Binding a dihydrofolate reductase with a helical minibinder

A site that mixes hydrocarbon, charge and exposed backbone poses a matching problem: a binder must cover the nonpolar surface while giving partners to the polar groups it takes out of water. The target here, dihydrofolate reductase from Alphaproteobacteria, presents such a site across loops and helices.

Target sequence: MDHRPLISLVVARSKNGVIGCDNRLPWNVPSDLKRFKEITFGHPIVMGRNTFESIGRALPGRTNIVVSRDTAVCHGEKFNGVELYDSLDRAIVRAEDVCRQTGRDEIMVIGGGEVFNALLSRADKVYLTEINVDIRDADAVYFSADFGGWIKSQSIVVFEAGDQFSSEFTVYQKEALSWKVGPEPIPRIAAE

Starting minibinder, 94 residues: MSELLRFIEIIIEMVEEAEDEDALIMIAANIYDVIKHEGKNLPPEVLQRLKQAYKEIMEILREEGLSVEEYKEKMLEKLREFKEFLEEFIAEHQ

Predicted starting complex, target first:
């Protein structure tokens, strides 16, 4: 019990900060989906109800923790294997317990915008994928937080077979915990 | 309507390229989002068929013990059935 598990945000957004919207066409970036699984698998994942409703079932291999102000309306087969909490603070306490029980050191926060914004000041890491597209939609949900004061510990440009758009994957870590930072940040030119 | 057809074609391509269960689940989430955010702008018959396809896809994804290829095959069947319906609907309403 040396320290609290890290709170990590796992974010995919467009160049102009859109994380969800009334999209008519999805972006097709399979490399981001694969990376999302790699980052989150085996960890507790924390999400808002709207994000869970979009996913539609518990993601396998992870403790799925859903925050909803009204848990009484969260029932049915899609909620099988999901843990429901009516406050974000209690969801985080539960995620910390799961980390201790499983030997994991990271809580993975996967959205949506309200949850990201509520936890931003408490976050220790951000796994950010920026998809190289601008989304212009009146109903767009934004997460436009700037991580300029954070340490880049990893940064790569990805454009794999099947990706509709290139993306930039960056890991940001809070400066105050530099002894917990992983390998030195990848220079922008090393993305070759 | 042609936008929805392009959307379904993209979804089919994404499912064909998917390599694991996680990818399939996340691809299906795009259908939910269209229903939720664009559903009121669709003809009722199209919306009903899209909702039915989504329901069947989620039933498939909630089955345990399938291989990734089995999930893909079953999902593609439902998606292609909807695509065929949509193509006929568009042709009848030209």
């Amino acid at each position: 019990m040396d320290h609290r598990p890290l709170i990590s945000l796992v974010v995919a957004r467009s160049k102009n900060g859109v994380i969800g919207c009334d999209n008519r066409l999805p972006w097709n970036v399979p490399s981001d989906l694969k990376r999302f699984k790699e980052i989150t698998f085996g960890h507790p994942i924390v999400m808002g109800r709207n994000t869970f409703e979009s996913i539609g079932r518990a993601l396998p291999g992870r403790t799925n923790i859903v925050v909803s102000r009204d848990t009484a309306v969260c029932h049915g087969e899609k909620f099988n294997g999901v843990e429901l909490y009516d406050s974000l603070d209690r969801a985080i306490v539960r995620a910390e317990d799961v980390c201790r029980q499983t030997g994991r050191d990271e809580i993975m926060v996967i959205g949506g915008g309200e949850v990201f914004n509520a936890l931003l000041s408490r976050a220790d890491k951000v796994y950010l994928t920026e998809i190289n597209v601008d989304i212009r939609d009146a109903d767009a949900v934004y997460f436009s937080a700037d991580f300029g004061g954070w340490i880049k510990s990893q940064s790569i440009v990805v454009f794999e077979a099947g990706d509709q758009f290139s993306s930039e994957f960056t890991v940001y870590q809070k400066e105050a915990l530099s002894w917990k930072v992983g390998p030195e940040p990848i220079p922008r030119i090393a993305a070759e | 309507m042609s936008e929805l057809l392009r959307f379904i074609e993209i979804i089919i391509e994404m499912v064909e390229e998917a390599e694991d269960e996680d990818a399939l689940i996340m691809i299906a989430a795009n259908i939910y989002d269209v229903i939720k955010h664009e559903g009121k702008n669709l003809p009722p018959e199209v919306l009903q068929r899209l909702k039915q396809a989504y329901k069947e896809i989620m039933e498939i994804l909630r089955e345990e013990g399938l291989s990734v290829e089995e999930y893909k095959e079953k999902m593609l069947e439902k998606l292609r059935e909807f695509k065929e319906f949509l193509e006929e609907f568009i042709a009848e309403h030209q």

At the start, the binder's first helix lies against target loop residues L25, P26 and N28. Its second helix covers target L33, I55 and L59, with acidic residues around its beginning paired to target lysines and arginines. Its third helix meets the backbone of target G56 and R57.

Every structure and outcome here is a computed prediction, not a laboratory measurement. Each design alters the running best, and its swaps are carried forward only where stated. Residues belong to the binder unless marked as the target's.

1. R62E replaces a third-helix arginine that hydrogen-bonds to the backbone of target G56 and rests against target K78. Introducing it decreases the binder's predicted affinity. No reliable bound arrangement emerges, perhaps because glutamate cannot donate the hydrogen bond that arginine supplies.

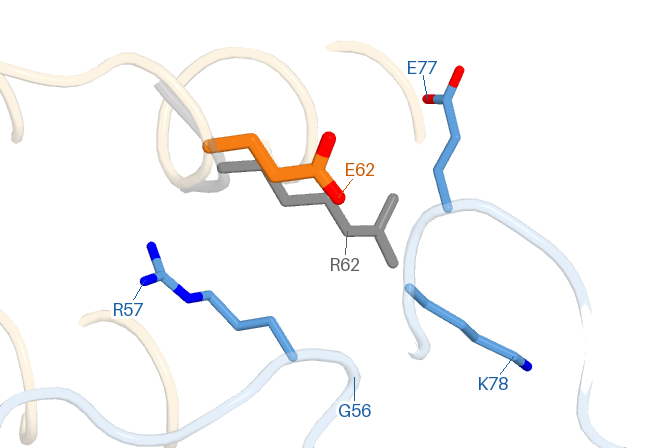
R62E near target G56, R57, E77 and K78, with the old side chain gray, the new one orange and target residues blue. Throughout, dashed lines are the polar contacts of just the one model drawn; the text goes by what most predictions agree on, which may be fewer bonds.

2. I11Q changes a first-helix isoleucine that only grazes target P26. Once it is introduced, the design becomes a far tighter binder in the prediction, and the new running best. Q11 hydrogen-bonds to target N28, while I10 gains contact with target N28 and V34 with target L25, although N30 leaves target P26. An amide partner probably anchors this loop better than a marginal nonpolar contact.

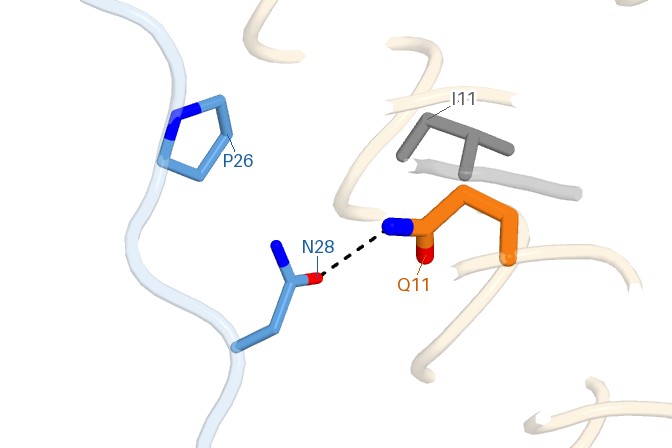
I11Q beside target P26 and N28.

3. D20E lengthens a loop aspartate salt-bridged to target K37, and K36L replaces a second-helix lysine that brushes target N50. The binder with both is a far weaker predicted hit than the running best. It finds no dependable placement. The salt bridge may need aspartate's shorter reach, but either swap could be responsible.

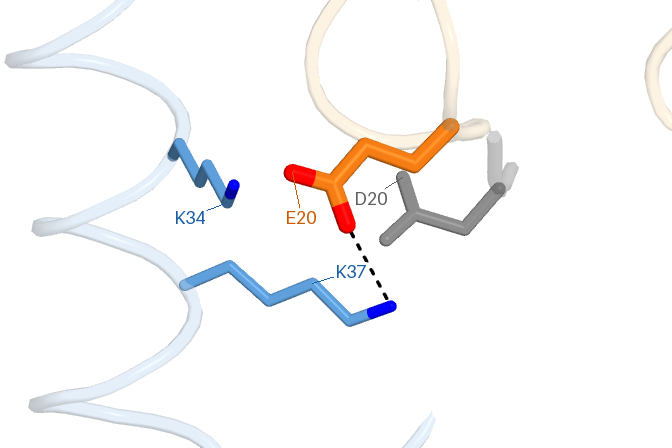
D20E with target K34 and K37.

4. E3N alters a first-helix glutamate at the fringe of target L25, while R62Y replaces the arginine that meets target G56 and K78. This variant shows sharply reduced computed binding. N3 has no lasting contact, and Y62 lies against target R57, E77 and K78 without the backbone hydrogen bond. Q11 also loses its bond to target N28. The missing bonds plausibly matter, though the swaps' effects cannot be separated.

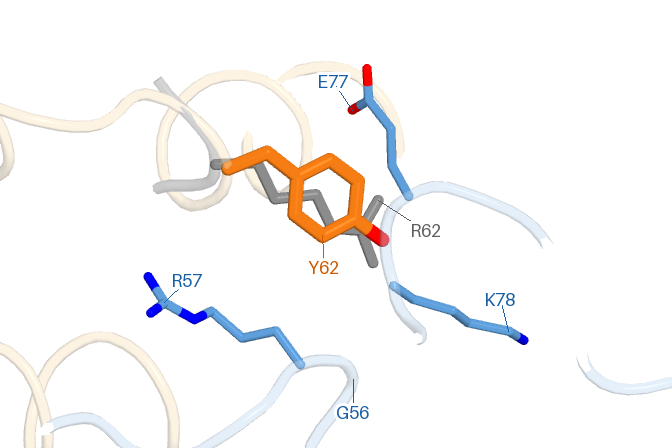
R62Y among target G56, R57, E77 and K78.

5. E38M replaces a second-helix glutamate that touches target N23 and hydrogen-bonds to the backbone of target R24. When introduced into this binder, it improves predicted binding, and it is kept. M38 lies along target N23, R24 and L25, and N30 regains target P26. A flexible nonpolar chain covering the loop seems to outweigh the lost hydrogen bond.

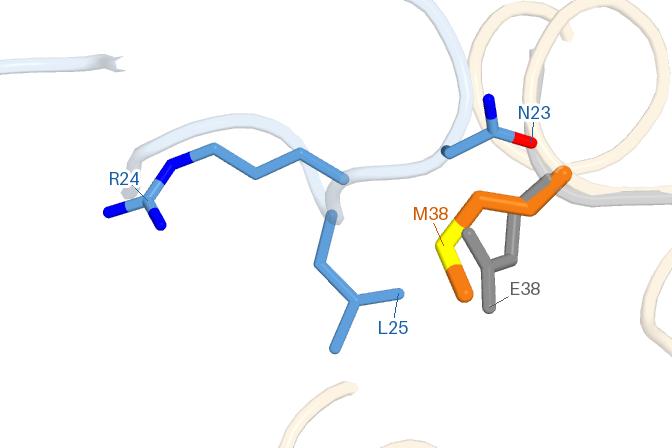
E38M against target N23, R24 and L25.

6. H37N changes a second-helix histidine that contacts target C21, hydrogen-bonds to target D22 and pairs backbone to backbone with target N23. In modelled binding, the variant is essentially unchanged, so the running best stands. N37 keeps these contacts except the hydrogen bond to target D22, suggesting that this bond adds little.

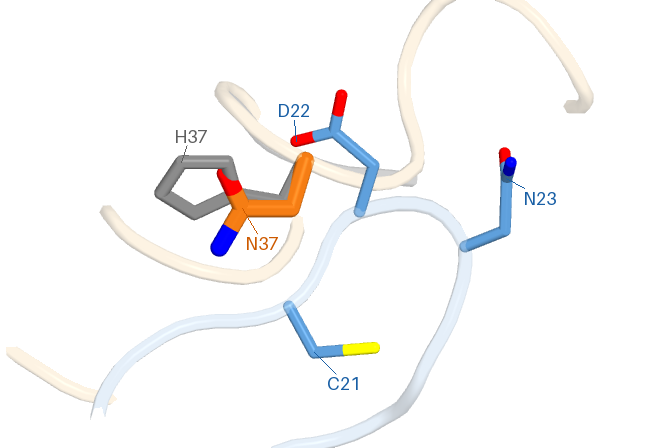
H37N beside target C21, D22 and N23.

7. A29K replaces a second-helix alanine lying just within reach of target S54 and I55. Introducing it greatly decreases predicted affinity. The complex can no longer be modelled with confidence, probably because a long, charged side chain cannot fit where a methyl group sits.

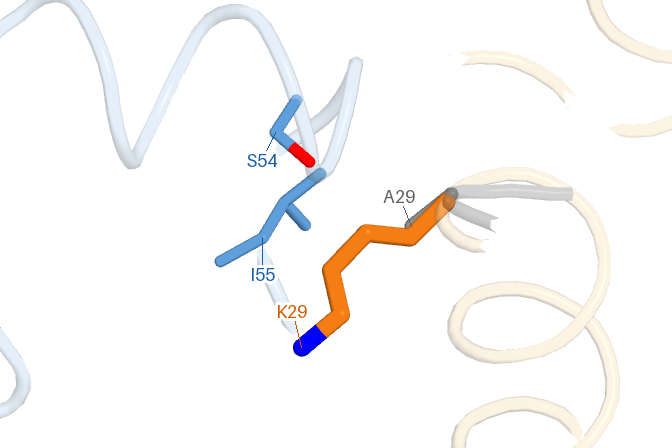
A29K near target S54 and I55, with the variant laid onto the earlier design's pose.

8. Y54M and L61V alter the third helix, where Y54 skims target E53 and L61 makes a backbone hydrogen bond to target R57. Once both are introduced, the design is expected to be a far weaker binder. M54 holds no steady contact, while V61 keeps the bond and also nestles against target R57. I25 shifts from target I55 to target P60, and N30 leaves target P26. These modest changes do not readily explain so large a loss.

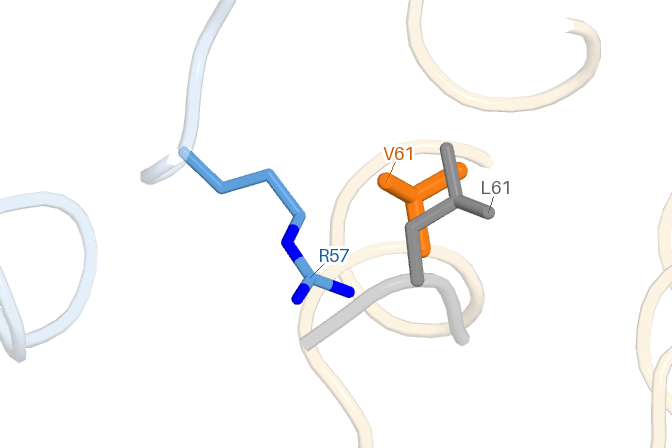
L61V next to target R57.

9. I10R replaces a first-helix isoleucine resting on target N28. The binder with this swap is a predicted hit comparable to the running best, and I10 stays. R10 rests on the same residue, so its hydrocarbon stem may stand in for isoleucine.

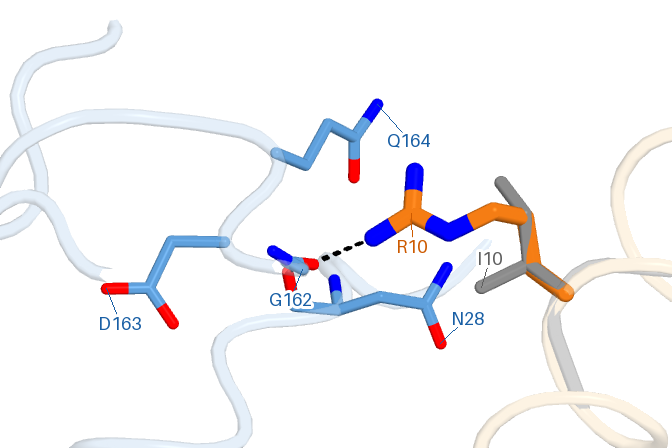
I10R with target N28, G162, D163 and Q164.

10. N30M changes a second-helix asparagine touching target P26, and M38E reverts the methionine along target N23, R24 and L25. The variant shows greatly reduced modelled binding. M30 only grazes target W27 and N28, and E38 scarcely reaches target R24. Hydrogen bonds from Q11, H37 and N41 to the target loop disappear. The reversion probably contributes, given design 5, but the share of N30M is unknown.

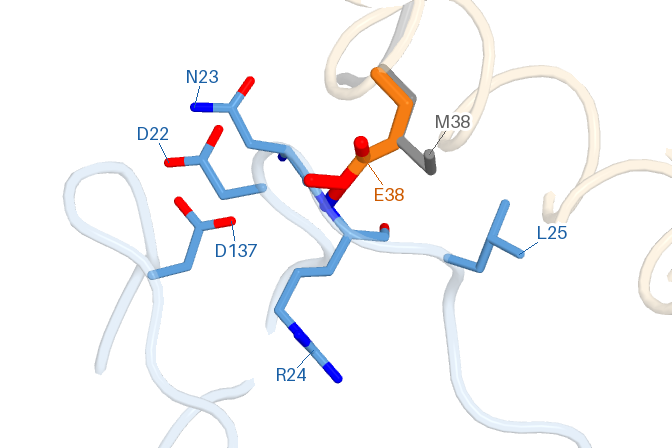
M38E near target D22, N23, R24, L25 and D137.

11. A23M replaces a second-helix alanine with no lasting target contact, and N30H replaces the asparagine on target P26. When introduced together, they improve predicted binding, and both join the running best. M23 reaches target P30, L33 and K34, while H30 keeps target P26 and hydrogen-bonds to target N28. Added nonpolar burial and the new bond may both help, but neither is tested alone.

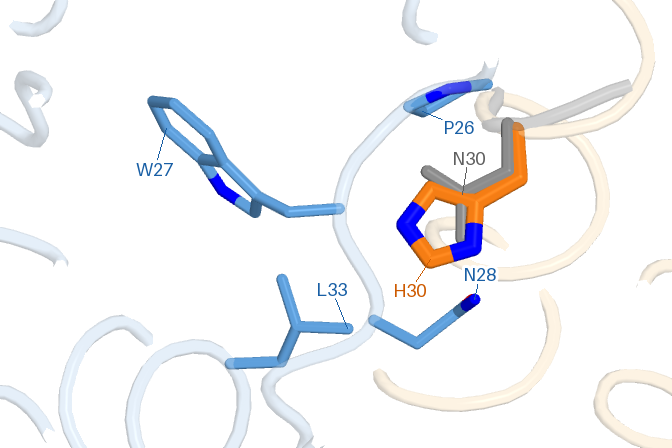
N30H among target P26, W27, N28 and L33.

12. I10R is tried in this new background, where I10 still leans on target N28. In computed binding, the variant is about unchanged, and it is set aside. R10 retains that contact and hydrogen-bonds to the backbone of target G162, while E3 gains target L25. The new bond may merely repay the cost of ordering and desolvating arginine.

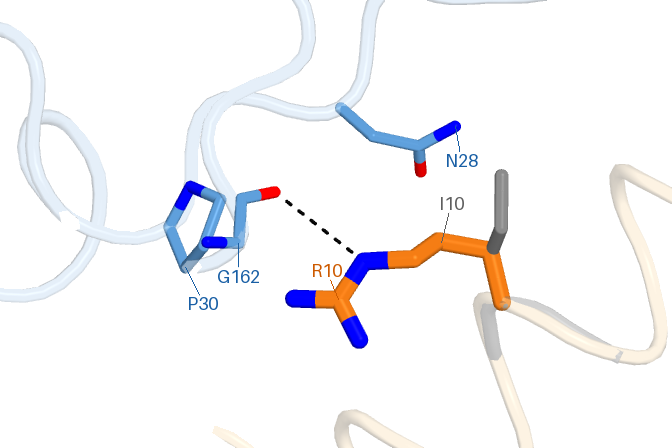
I10R beside target N28, P30 and G162.

13. V34A shortens a second-helix valine seated against target L25 and P26. Introducing it decreases the expected affinity. A34 makes no persistent contact, H30 loses target P26, and M26 loses target F36. Valine's branched side chain apparently fills a nonpolar space and supports the packing around it.

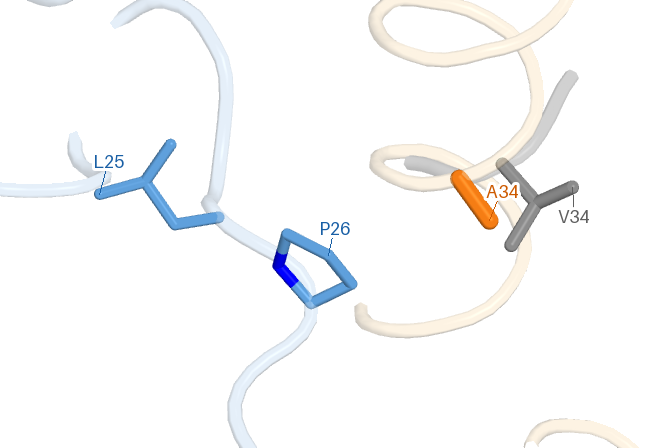
V34A facing target L25 and P26.

14. H37N again replaces the histidine hydrogen-bonded to target D22 and, through the backbone, to target N23. Once it is introduced, the binder is predicted to be neither appreciably tighter nor weaker, and H37 stays. N37 touches target D22 and preserves the backbone bond, which presumably works with either side chain.

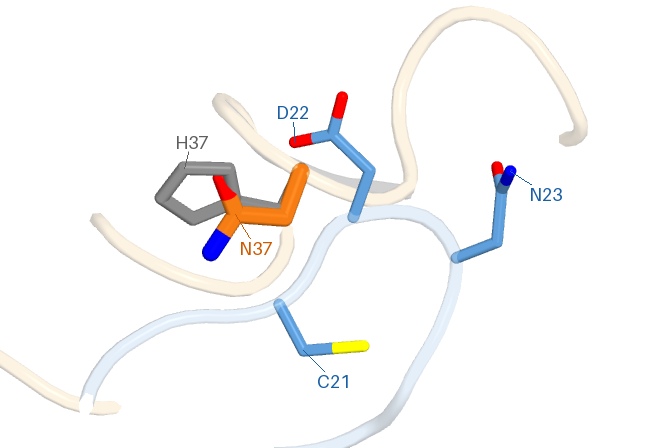
H37N with target C21, D22 and N23.

15. D33P replaces a second-helix aspartate hydrogen-bonded to target S54. The binder with this swap is a far weaker computed hit than the running best. P33 touches target C21 and A29 gains target I55, but the aspartate's bond is gone, F7 loses target L25 and N28, and Q11 loses its bond to target N28. Proline lacks a backbone NH and likely distorts the helix, which could explain the distant losses.

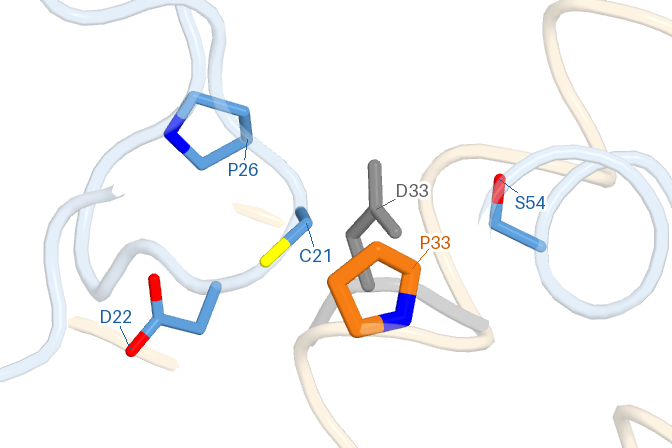
D33P near target C21, D22, P26 and S54.

16. D20L replaces the loop aspartate that lies against target K37 and forms a salt bridge with it. The variant shows strongly reduced predicted binding. L20 still touches the lysine but cannot pair with its charge, and M26 loses target F36. Contact alone appears insufficient here.

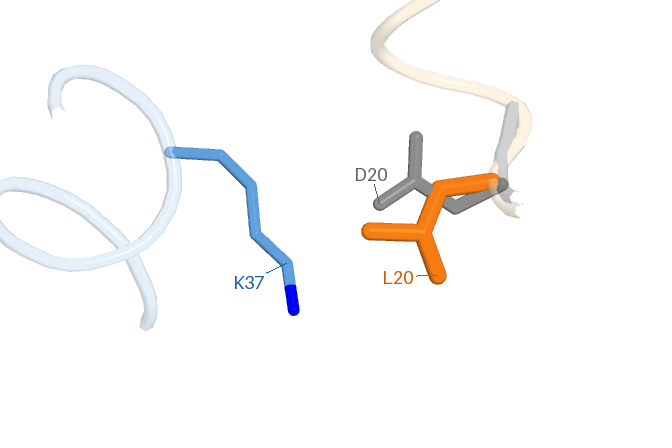
D20L next to target K37.

The overall best is design 11, carrying I11Q, A23M, N30H and E38M. Its interface is confidently modelled, and it is predicted to bind far better than the starting design.

Final sequence: MSELLRFIEIQIEMVEEAEDEDMLIMIAAHIYDVIKHMGKNLPPEVLQRLKQAYKEIMEILREEGLSVEEYKEKMLEKLREFKEFLEEFIAEHQ

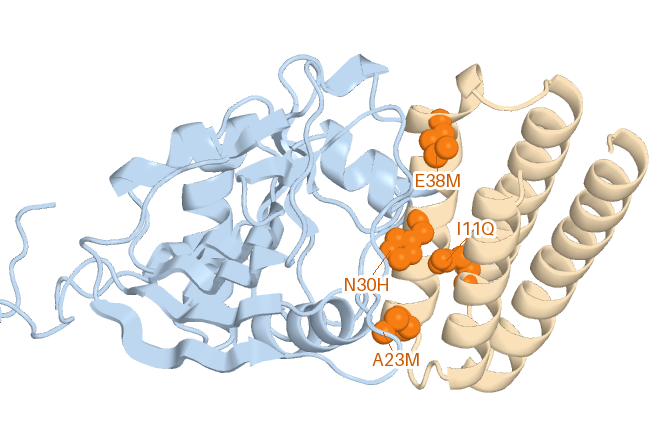
The final complex, with the target pale blue, the binder pale orange and side chains that differ from the start as orange spheres.

The predictions favor a binder that grips the target loop from N23 to N28 with mixed chemistry: a hydrogen-bonding amide at position 11, and nonpolar bulk from valine at 34 and methionine at 38. Methionine at 23 and histidine at 30 are favored as a pair. Around the nonpolar contacts of I25 and M26, the predictions favor keeping aspartate at 20 for target K37 and arginine at 62 for the backbone of target G56. Position 10 tolerates arginine and position 37 asparagine, without clear gain. The changes to avoid are lysine at the close-fitting position 29, proline within the helix at 33, a smaller side chain at 34, and loss of the existing charge at 20 or 62.